# Shaping a nanobody against a polyketide cyclase

The target was a polyketide cyclase from Actinomycetes. Its site was a largely helical surface, bordered by strands and loops, that mixed hydrophobic and charged side chains.

Target sequence: MPTVRRTVTTTAPPTRVLPYLLDFENAVEWDAGTVTCELLSGDGSPGTVWHNVSKFAGRTVDLDYTLESVADHGFVIVGRNETTTSRDTITVSPDGAGSSVDYTAEFSFTGLGRWLWPVAMPLLSKLGNDTARTLKSALDRL

Starting nanobody: QVQLQESGGGLVQAGGSLRLSCAASGSDLRIKAPGWYRQAPGKQREFVAISFAVVAMYAGSVKGRFTISRDNAKNTVYLQMNSLEPEDTAVYYCNVPRRLVDYWGQGTQVTVSA

Structure prediction before any mutation:
């Protein structure tokens, strides 16, 4: 099962970083490829759902992201549609006056995707690199 | 635009308690990580507490004495301040982080006398 992991450092402290990332509508600012990300239901606690519309490989991809768990050091959010599951684990640690953010995405695919995902890995890796850059830029503005 | 209105400040003796309230209006969906900051005369505004999801974080100087809570149905966040010390004297500001700019209330004065 394919996994993308990136670590980003930022000048913003964890008390700014973690709430910013948990407000998942903000993904339009930091998540490369995201076109819209809108709250569907919930109050920010586990079980909260956002509808995410992204571009990937020239196509529009929709996922519903459900907040699975949250702690004072990070959270887990799971995106799903009929063919794809993305389990994203975000950890925020102090780094001097700023923060270190570890973003790990674990992907699962159904149908033909379970056979063809190796072909998509270069694109997923590029998306991970692009997201690390936009994430750092967004967090450094906090 | 989100508007924030603080209330509950006042004068209290050391060892006493106060409960601050911050009512938000303008957008319910924008209030996801409300928090409190404070500014004493001649000092920079400093972090006090923030509430996000089911988690709260506190400045070390207030941990164990202050409790942040919220009532999403009333779109209101609270700061329960116990065991107040003269060093807690400040204007307390409600804060809601946003994408480009934070929203701030006008502040409420808390004065703790010896």
């Amino acid at each position: 099962m394919p996994t993308v992991r990136r670590t980003v450092t930022t000048t913003a402290p964890p008390t700014r970083v973690l709430p910013y990332l948990l407000d998942f509508e903000n993904a339009v600012e930091w998540d490369a490829g995201t076109v819209t990300c809108e709250l569907l239901s919930g109050d920010g606690s586990p079980g909260t759902v956002w509808h995410n519309v992204s571009k990937f490989a020239g196509r529009t991809v929709d996922l519903d992201y459900t907040l699975e768990s949250v702690a004072d050091h990070g959270f887990v959010i799971v995106g799903r549609n009929e063919t794809t599951t993305s389990r994203d684990t975000i950890t925020v640690s102090p780094d001097g006056a700023g923060s270190s953010v570890d973003y790990t995405a674990e992907f699962s695919f159904t149908g033909l995707g379970r056979w063809l995902w190796p072909v998509a890995m270069p694109l997923l890796s590029k998306l991970g690199n692009d997201t690390a850059r936009t994430l750092k830029s967004a967090l450094d503005r906090l | 635009q989100v508007q924030l209105q603080e209330s509950g400040g006042g004068l209290v003796q050391a060892g006493g308690s106060l409960r601050l309230s911050c009512a938000a209006s303008g957008s319910d969906l924008r209030i996801k990580a409300p928090g409190w900051y404070r500014q004493a005369p001649g000092k920079q505004r400093e972090f006090v507490a923030i509430s996000f999801a089911v988690v709260a974080m506190y400045a070390g100087s207030v941990k164990g004495r202050f409790t942040i809570s919220r009532d999403n149905a009333k779109n209101t966040v609270y700061l329960q301040m116990n065991s107040l010390e003269p060093e807690d004297t400040a204007v307390y500001y409600c804060n809601v982080p946003r994408r480009l700019v934070d929203y701030w209330g006008q502040g409420t004065q808390v004065t703790v006398s010896a």

All structures and binding effects here were predicted, not measured, and may be mistaken. Numbering runs sequentially along each chain rather than following an antibody scheme. Each candidate was compared with the parent sequence, the best design at that point, and only improvements were carried forward.

## The binding loops, CDR1 to CDR3

Adopting A53R and D102I was predicted to weaken the hold on the target greatly. Binder A53 had rested against target V70, and binder D102 had formed a salt bridge with target R16. The candidate could not be placed reliably, perhaps because of added bulk, the lost charge pair, or both.

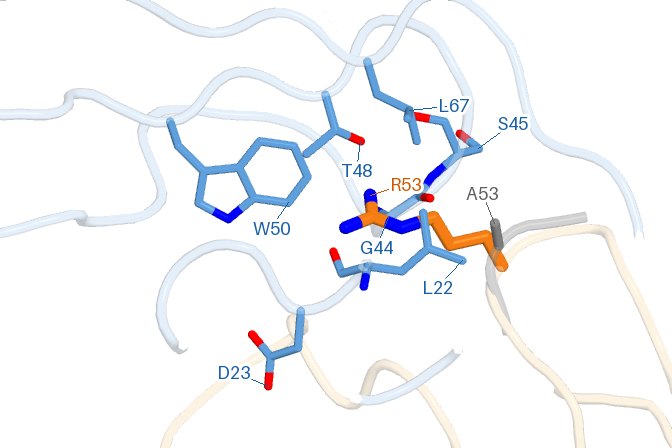
A53R laid onto the earlier pose near target L22, D23 and W50, with the old side chain gray, the new one orange and target residues blue. Dashes in these pictures mark polar contacts in a single prediction; only those that persist from model to model count as bonds in the text.

The verdict on F52L with M57S was poorer predicted binding. Binder F52 had covered target L18, P19 and L22, while binder M57 lay on target T15. No dependable pose emerged, but smaller side chains plausibly buried less of this mostly hydrophobic patch.

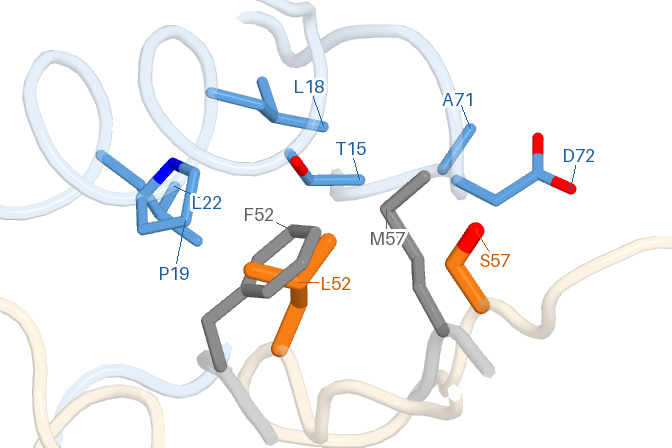
F52L and M57S beside target T15, L18, P19 and L22.

A33T and R99D, compared with the parent sequence, produced far looser modelled binding. Binder A33 had touched target P19, and binder R99 had bonded to the backbone of target E25 and paired with E29. The new pose was uncertain, though those glutamates would be expected to repel an aspartate.

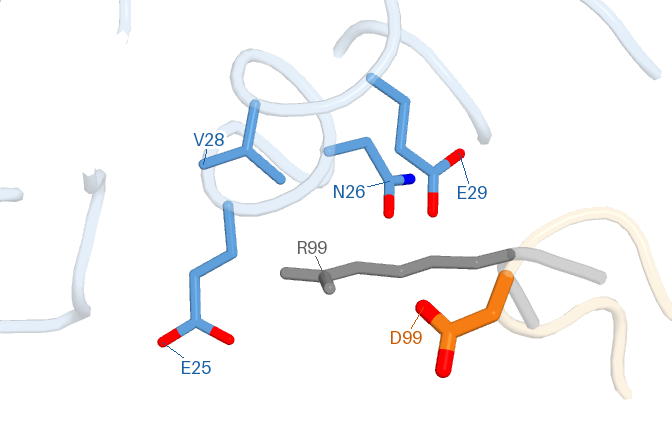
R99D near target E25, N26 and E29.

Set against the parent sequence, the I31N and P97H candidate was predicted to bind tighter, and replaced it. Binder I31 had lacked a steady partner, whereas asparagine hydrogen-bonded to target E25 and leaned on L39. Binder P97 had only grazed target R16, whereas histidine met target Y20 and hydrogen-bonded to E29. The pose also shifted, giving binder K32 a salt bridge to target E25 while binder A33 and V55 lost packing. Either substitution might have helped by engaging a nearly idle position.

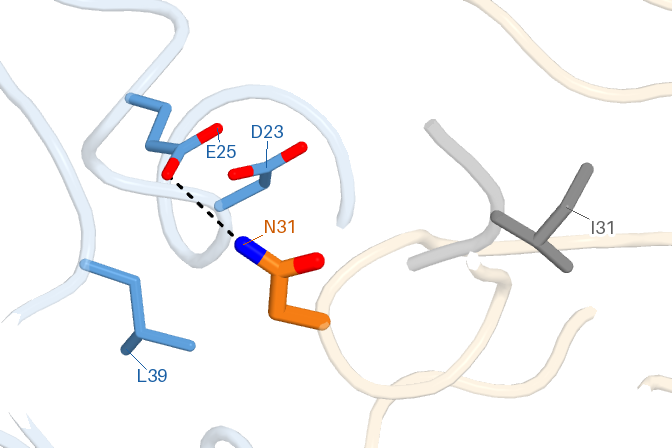
I31N near target D23, E25 and L39, with the old binder laid onto the new pose.

## Around the target's acidic residues

The A53K and L100R candidate behaved as a severely compromised binder in the prediction, with no trustworthy pose. Binder A53 had sat against target G44 and S45, and binder L100 against target E29. Long, positive side chains may not have fitted, despite the acids nearby.

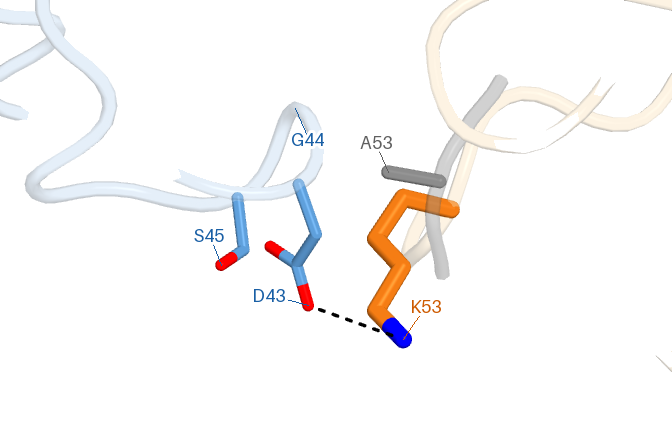
A53K beside target D43, G44 and S45.

With K32G and D102T, the target was expected to be held more weakly. Glycine gave up the salt bridges from binder K32 to target D23 and E25, and threonine scarcely reached target R16, the partner of binder D102. Losing charge pairing in both places was the likely cost.

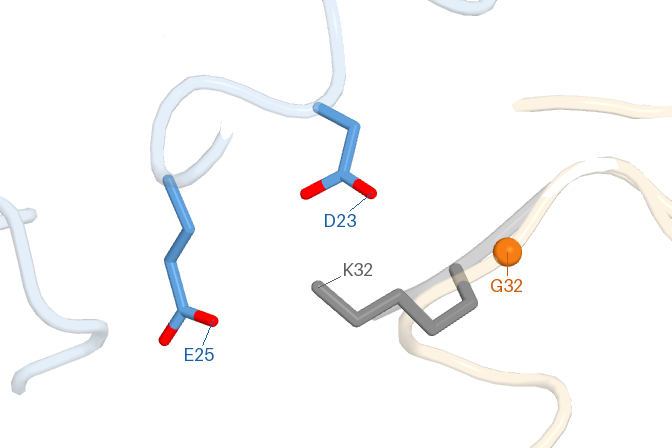
K32G facing target D23 and E25.

For N31Y with I50T, the computed result was poorer binding. Binder Y31 spread over target L39, G42 and D43 but lacked asparagine's hydrogen bond to target E25. Binder T50 still touched target P19, though with less hydrophobic surface to offer. Extra aromatic packing apparently did not compensate.

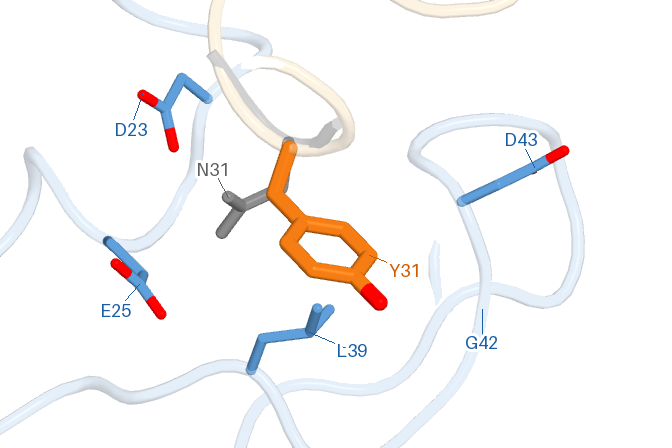
N31Y among target E25, L39, G42 and D43.

Relative to the parent sequence, M57H and L100R gave looser predicted binding. Binder M57 had lain across target T15, L18 and P19, where histidine made only glancing contact. Binder R100 kept leucine's contacts with target E29 but brought positive charge near target R141. Lost packing and repulsion could each have contributed.

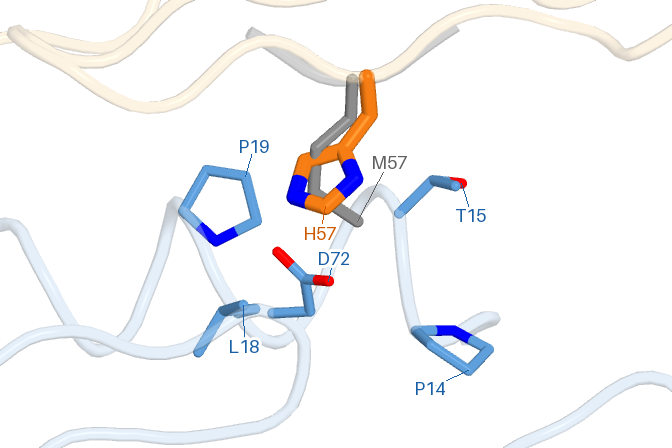
M57H near target T15, L18, P19 and D72.

The N31R and K32D candidate was modelled as binding more weakly than the parent sequence. Binder R31 turned the hydrogen bond with target E25 into a salt bridge, but binder D32 surrendered lysine's bridges and sat near the like-charged target D23. A neighbouring positive charge seemingly could not make up for that reversal.

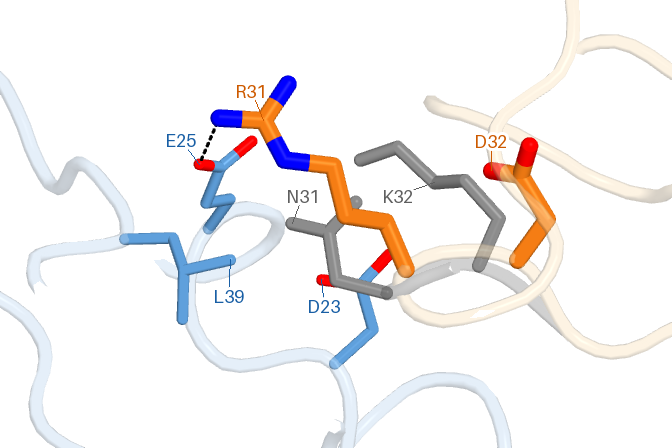
N31R and K32D facing target D23, E25 and L39.

## CDR2 and the neighbouring loops

The I50Y and R99H candidate was predicted to bind about as well as the parent sequence, which was retained. Tyrosine, like isoleucine, rested on target P19, while histidine lost the backbone hydrogen bond from binder R99 to target E29. Gains and losses elsewhere may have balanced out.

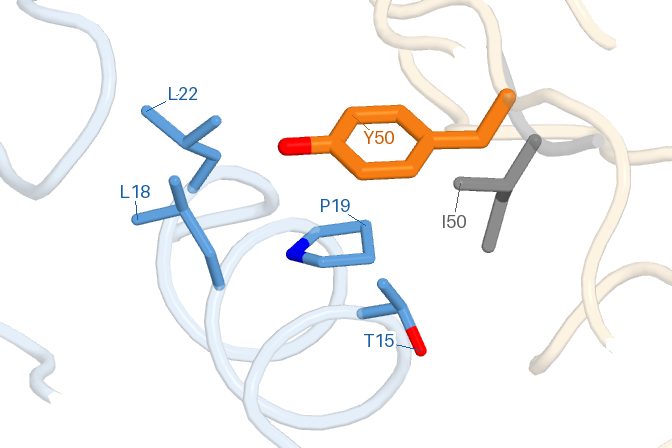
I50Y beside target T15, L18, P19 and L22.

Introducing I50L and F52Y was predicted to loosen the hold on the target. Leucine preserved the contact with target P19, and tyrosine added a hydrogen bond to the backbone of target L22. However, binder position 52 no longer pressed on target D23, and binder M57 slipped off target P19. These mixed changes did not clearly explain the result.

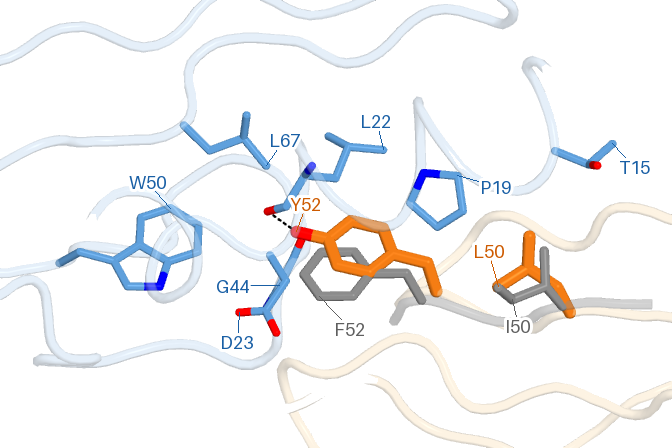
F52Y and I50L near target P19, L22, D23 and G44.

The outcome for N31Q with R98P was poorer modelled binding. The longer amide still touched target L39 but missed the hydrogen bond to E25, while binder position 98 remained marginal. The pose moved, and binder K32 lost its bridge to target E25. Proline might have reshaped CDR3, so glutamine could not be blamed alone.

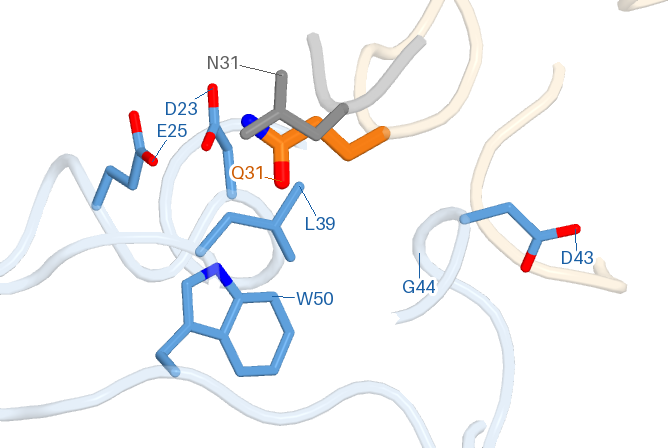
N31Q near target D23, E25 and L39.

K32L and R99G produced looser computed binding than the parent sequence. Leucine could not replace lysine's salt bridges to target D23 and E25. In a shifted pose, the backbone hydrogen bond at binder position 99 moved from target E29 to N26. Once again, removing the lysine accompanied a decline.

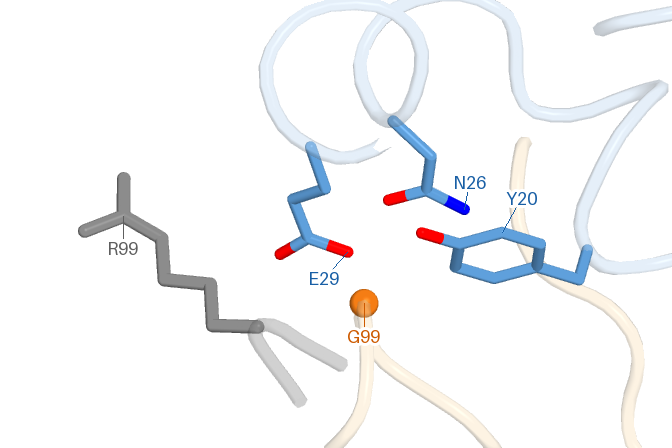
R99G near target Y20, N26 and E29, with the old binder laid onto the new pose.

Against the parent sequence, the F52Y and A53G candidate was predicted to bind tighter, and both substitutions were kept. Binder Y52 retained phenylalanine's packing against target L22, D23 and G44 while hydrogen-bonding to the L22 backbone. Glycine only brushed the target loop where alanine had rested. Since tyrosine had fared worse alongside I50L, context evidently mattered; glycine perhaps gave the ring freedom to settle.

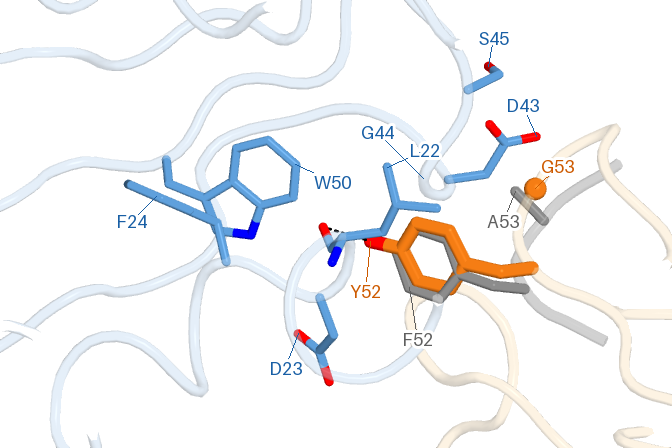
F52Y and A53G beside target L22, D23, G44 and S45.

## The helical face and its rim

The H97V and D102A candidate was modelled as a badly compromised binder and found no reliable pose. Binder H97 had leaned on target Y20, and binder D102 had paired with target R16. Valine may have been too short, and alanine could offer no charge.

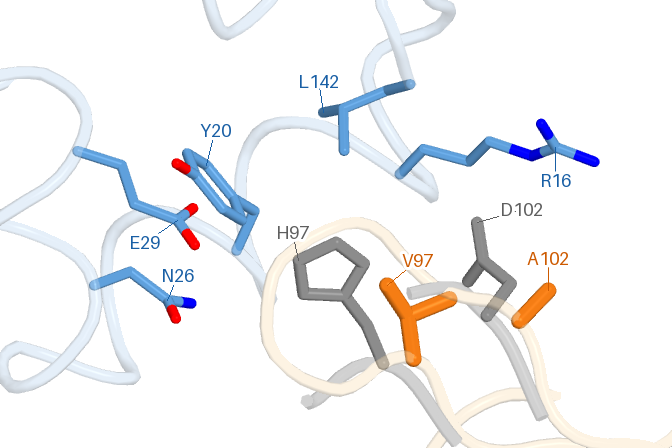
H97V and D102A near target R16, Y20 and E29.

With P34A and H97M, the target was expected to be held far more tightly, and this candidate became the parent sequence. Methionine lay against both target R16 and Y20, where histidine had engaged only Y20, and binder M57 and R99 gained contacts. A flexible, nonpolar chain plausibly suited the aromatic ring and arginine's aliphatic stem. Binder position 34 had no steady contact before or after, but removing its proline could have helped indirectly.

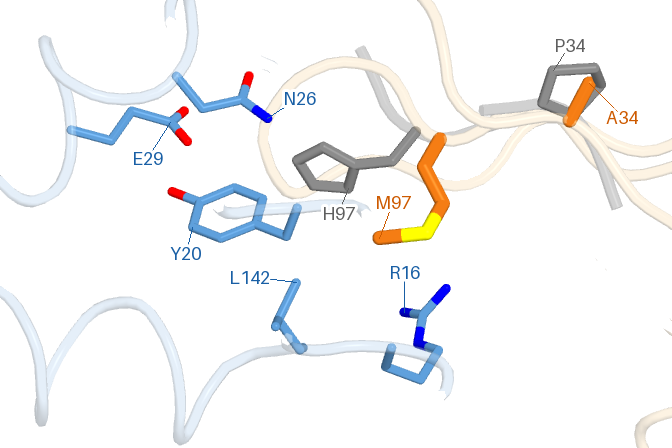
H97M and P34A with target R16, Y20, N26 and E29.

The verdict on I50E with M57V was much poorer predicted binding. Glutamate stayed against target P19, placing a charge on a nonpolar ring. Valine lost methionine's whole spread across target P14, T15, L18 and P19. Both the cost of burying charge and the shorter reach were plausible causes.

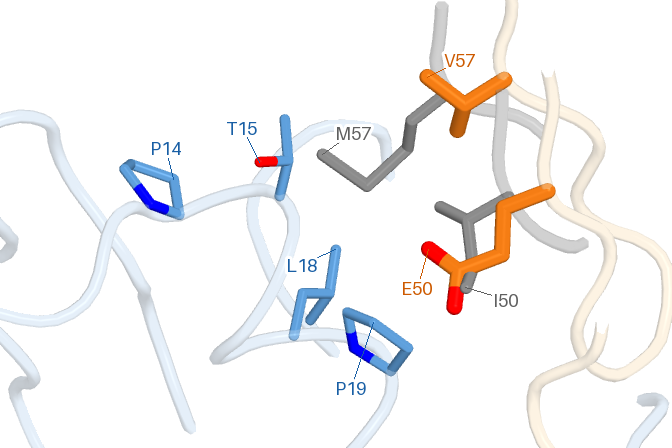
M57V and I50E beside target P14, T15, L18 and P19.

N31Y and L100P gave looser modelled binding than the parent sequence. Binder N31 by now only touched target L39, and tyrosine added contact with target D43. Proline, however, abandoned leucine's packing against target Y20, E29, A138, R141 and L142, probably the more important change.

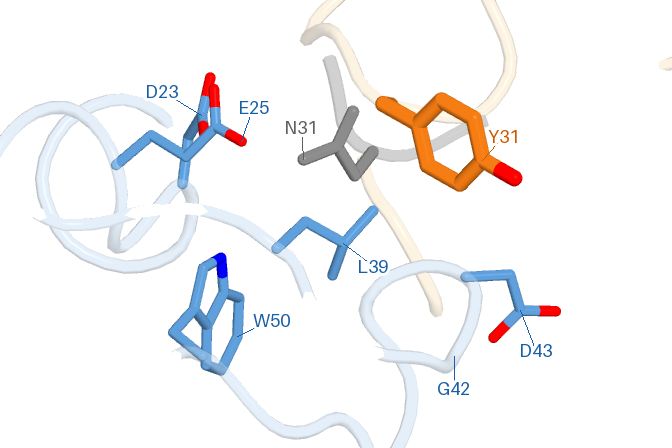
N31Y near target E25, L39 and D43.

## What the target asked of a binder

The best design overall carried I31N, P34A, F52Y, A53G and P97M, the last by way of histidine. It was predicted to bind far better than the starting nanobody, with a confidently modelled interface.

Final sequence: QVQLQESGGGLVQAGGSLRLSCAASGSDLRNKAAGWYRQAPGKQREFVAISYGVVAMYAGSVKGRFTISRDNAKNTVYLQMNSLEPEDTAVYYCNVMRRLVDYWGQGTQVTVSA

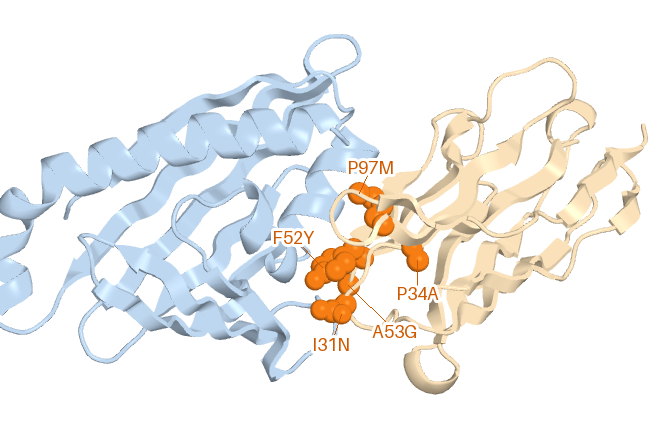
The final complex, with the target pale blue, the binder pale orange and side chains that differ from the start as orange spheres.

The predictions favored hydrophobic coverage of the target's helices: binder I50 on target P19, a long M57 across target P14, T15, L18 and P19, and binder M97 and L100 around target Y20. They also favored complementary charges, with binder K32 facing target D23 and E25, and binder D102 facing target R16. Elsewhere on the binder, they preferred a compact, polar N31, tyrosine at 52 paired with glycine at 53, and A34 alongside M97.

They disfavored long, positive side chains at binder position 53, acids at 32, 50 or 99, shorter residues at 57, and replacing K32, L100 or D102. Because substitutions always came in pairs, each single-position preference remained an inference.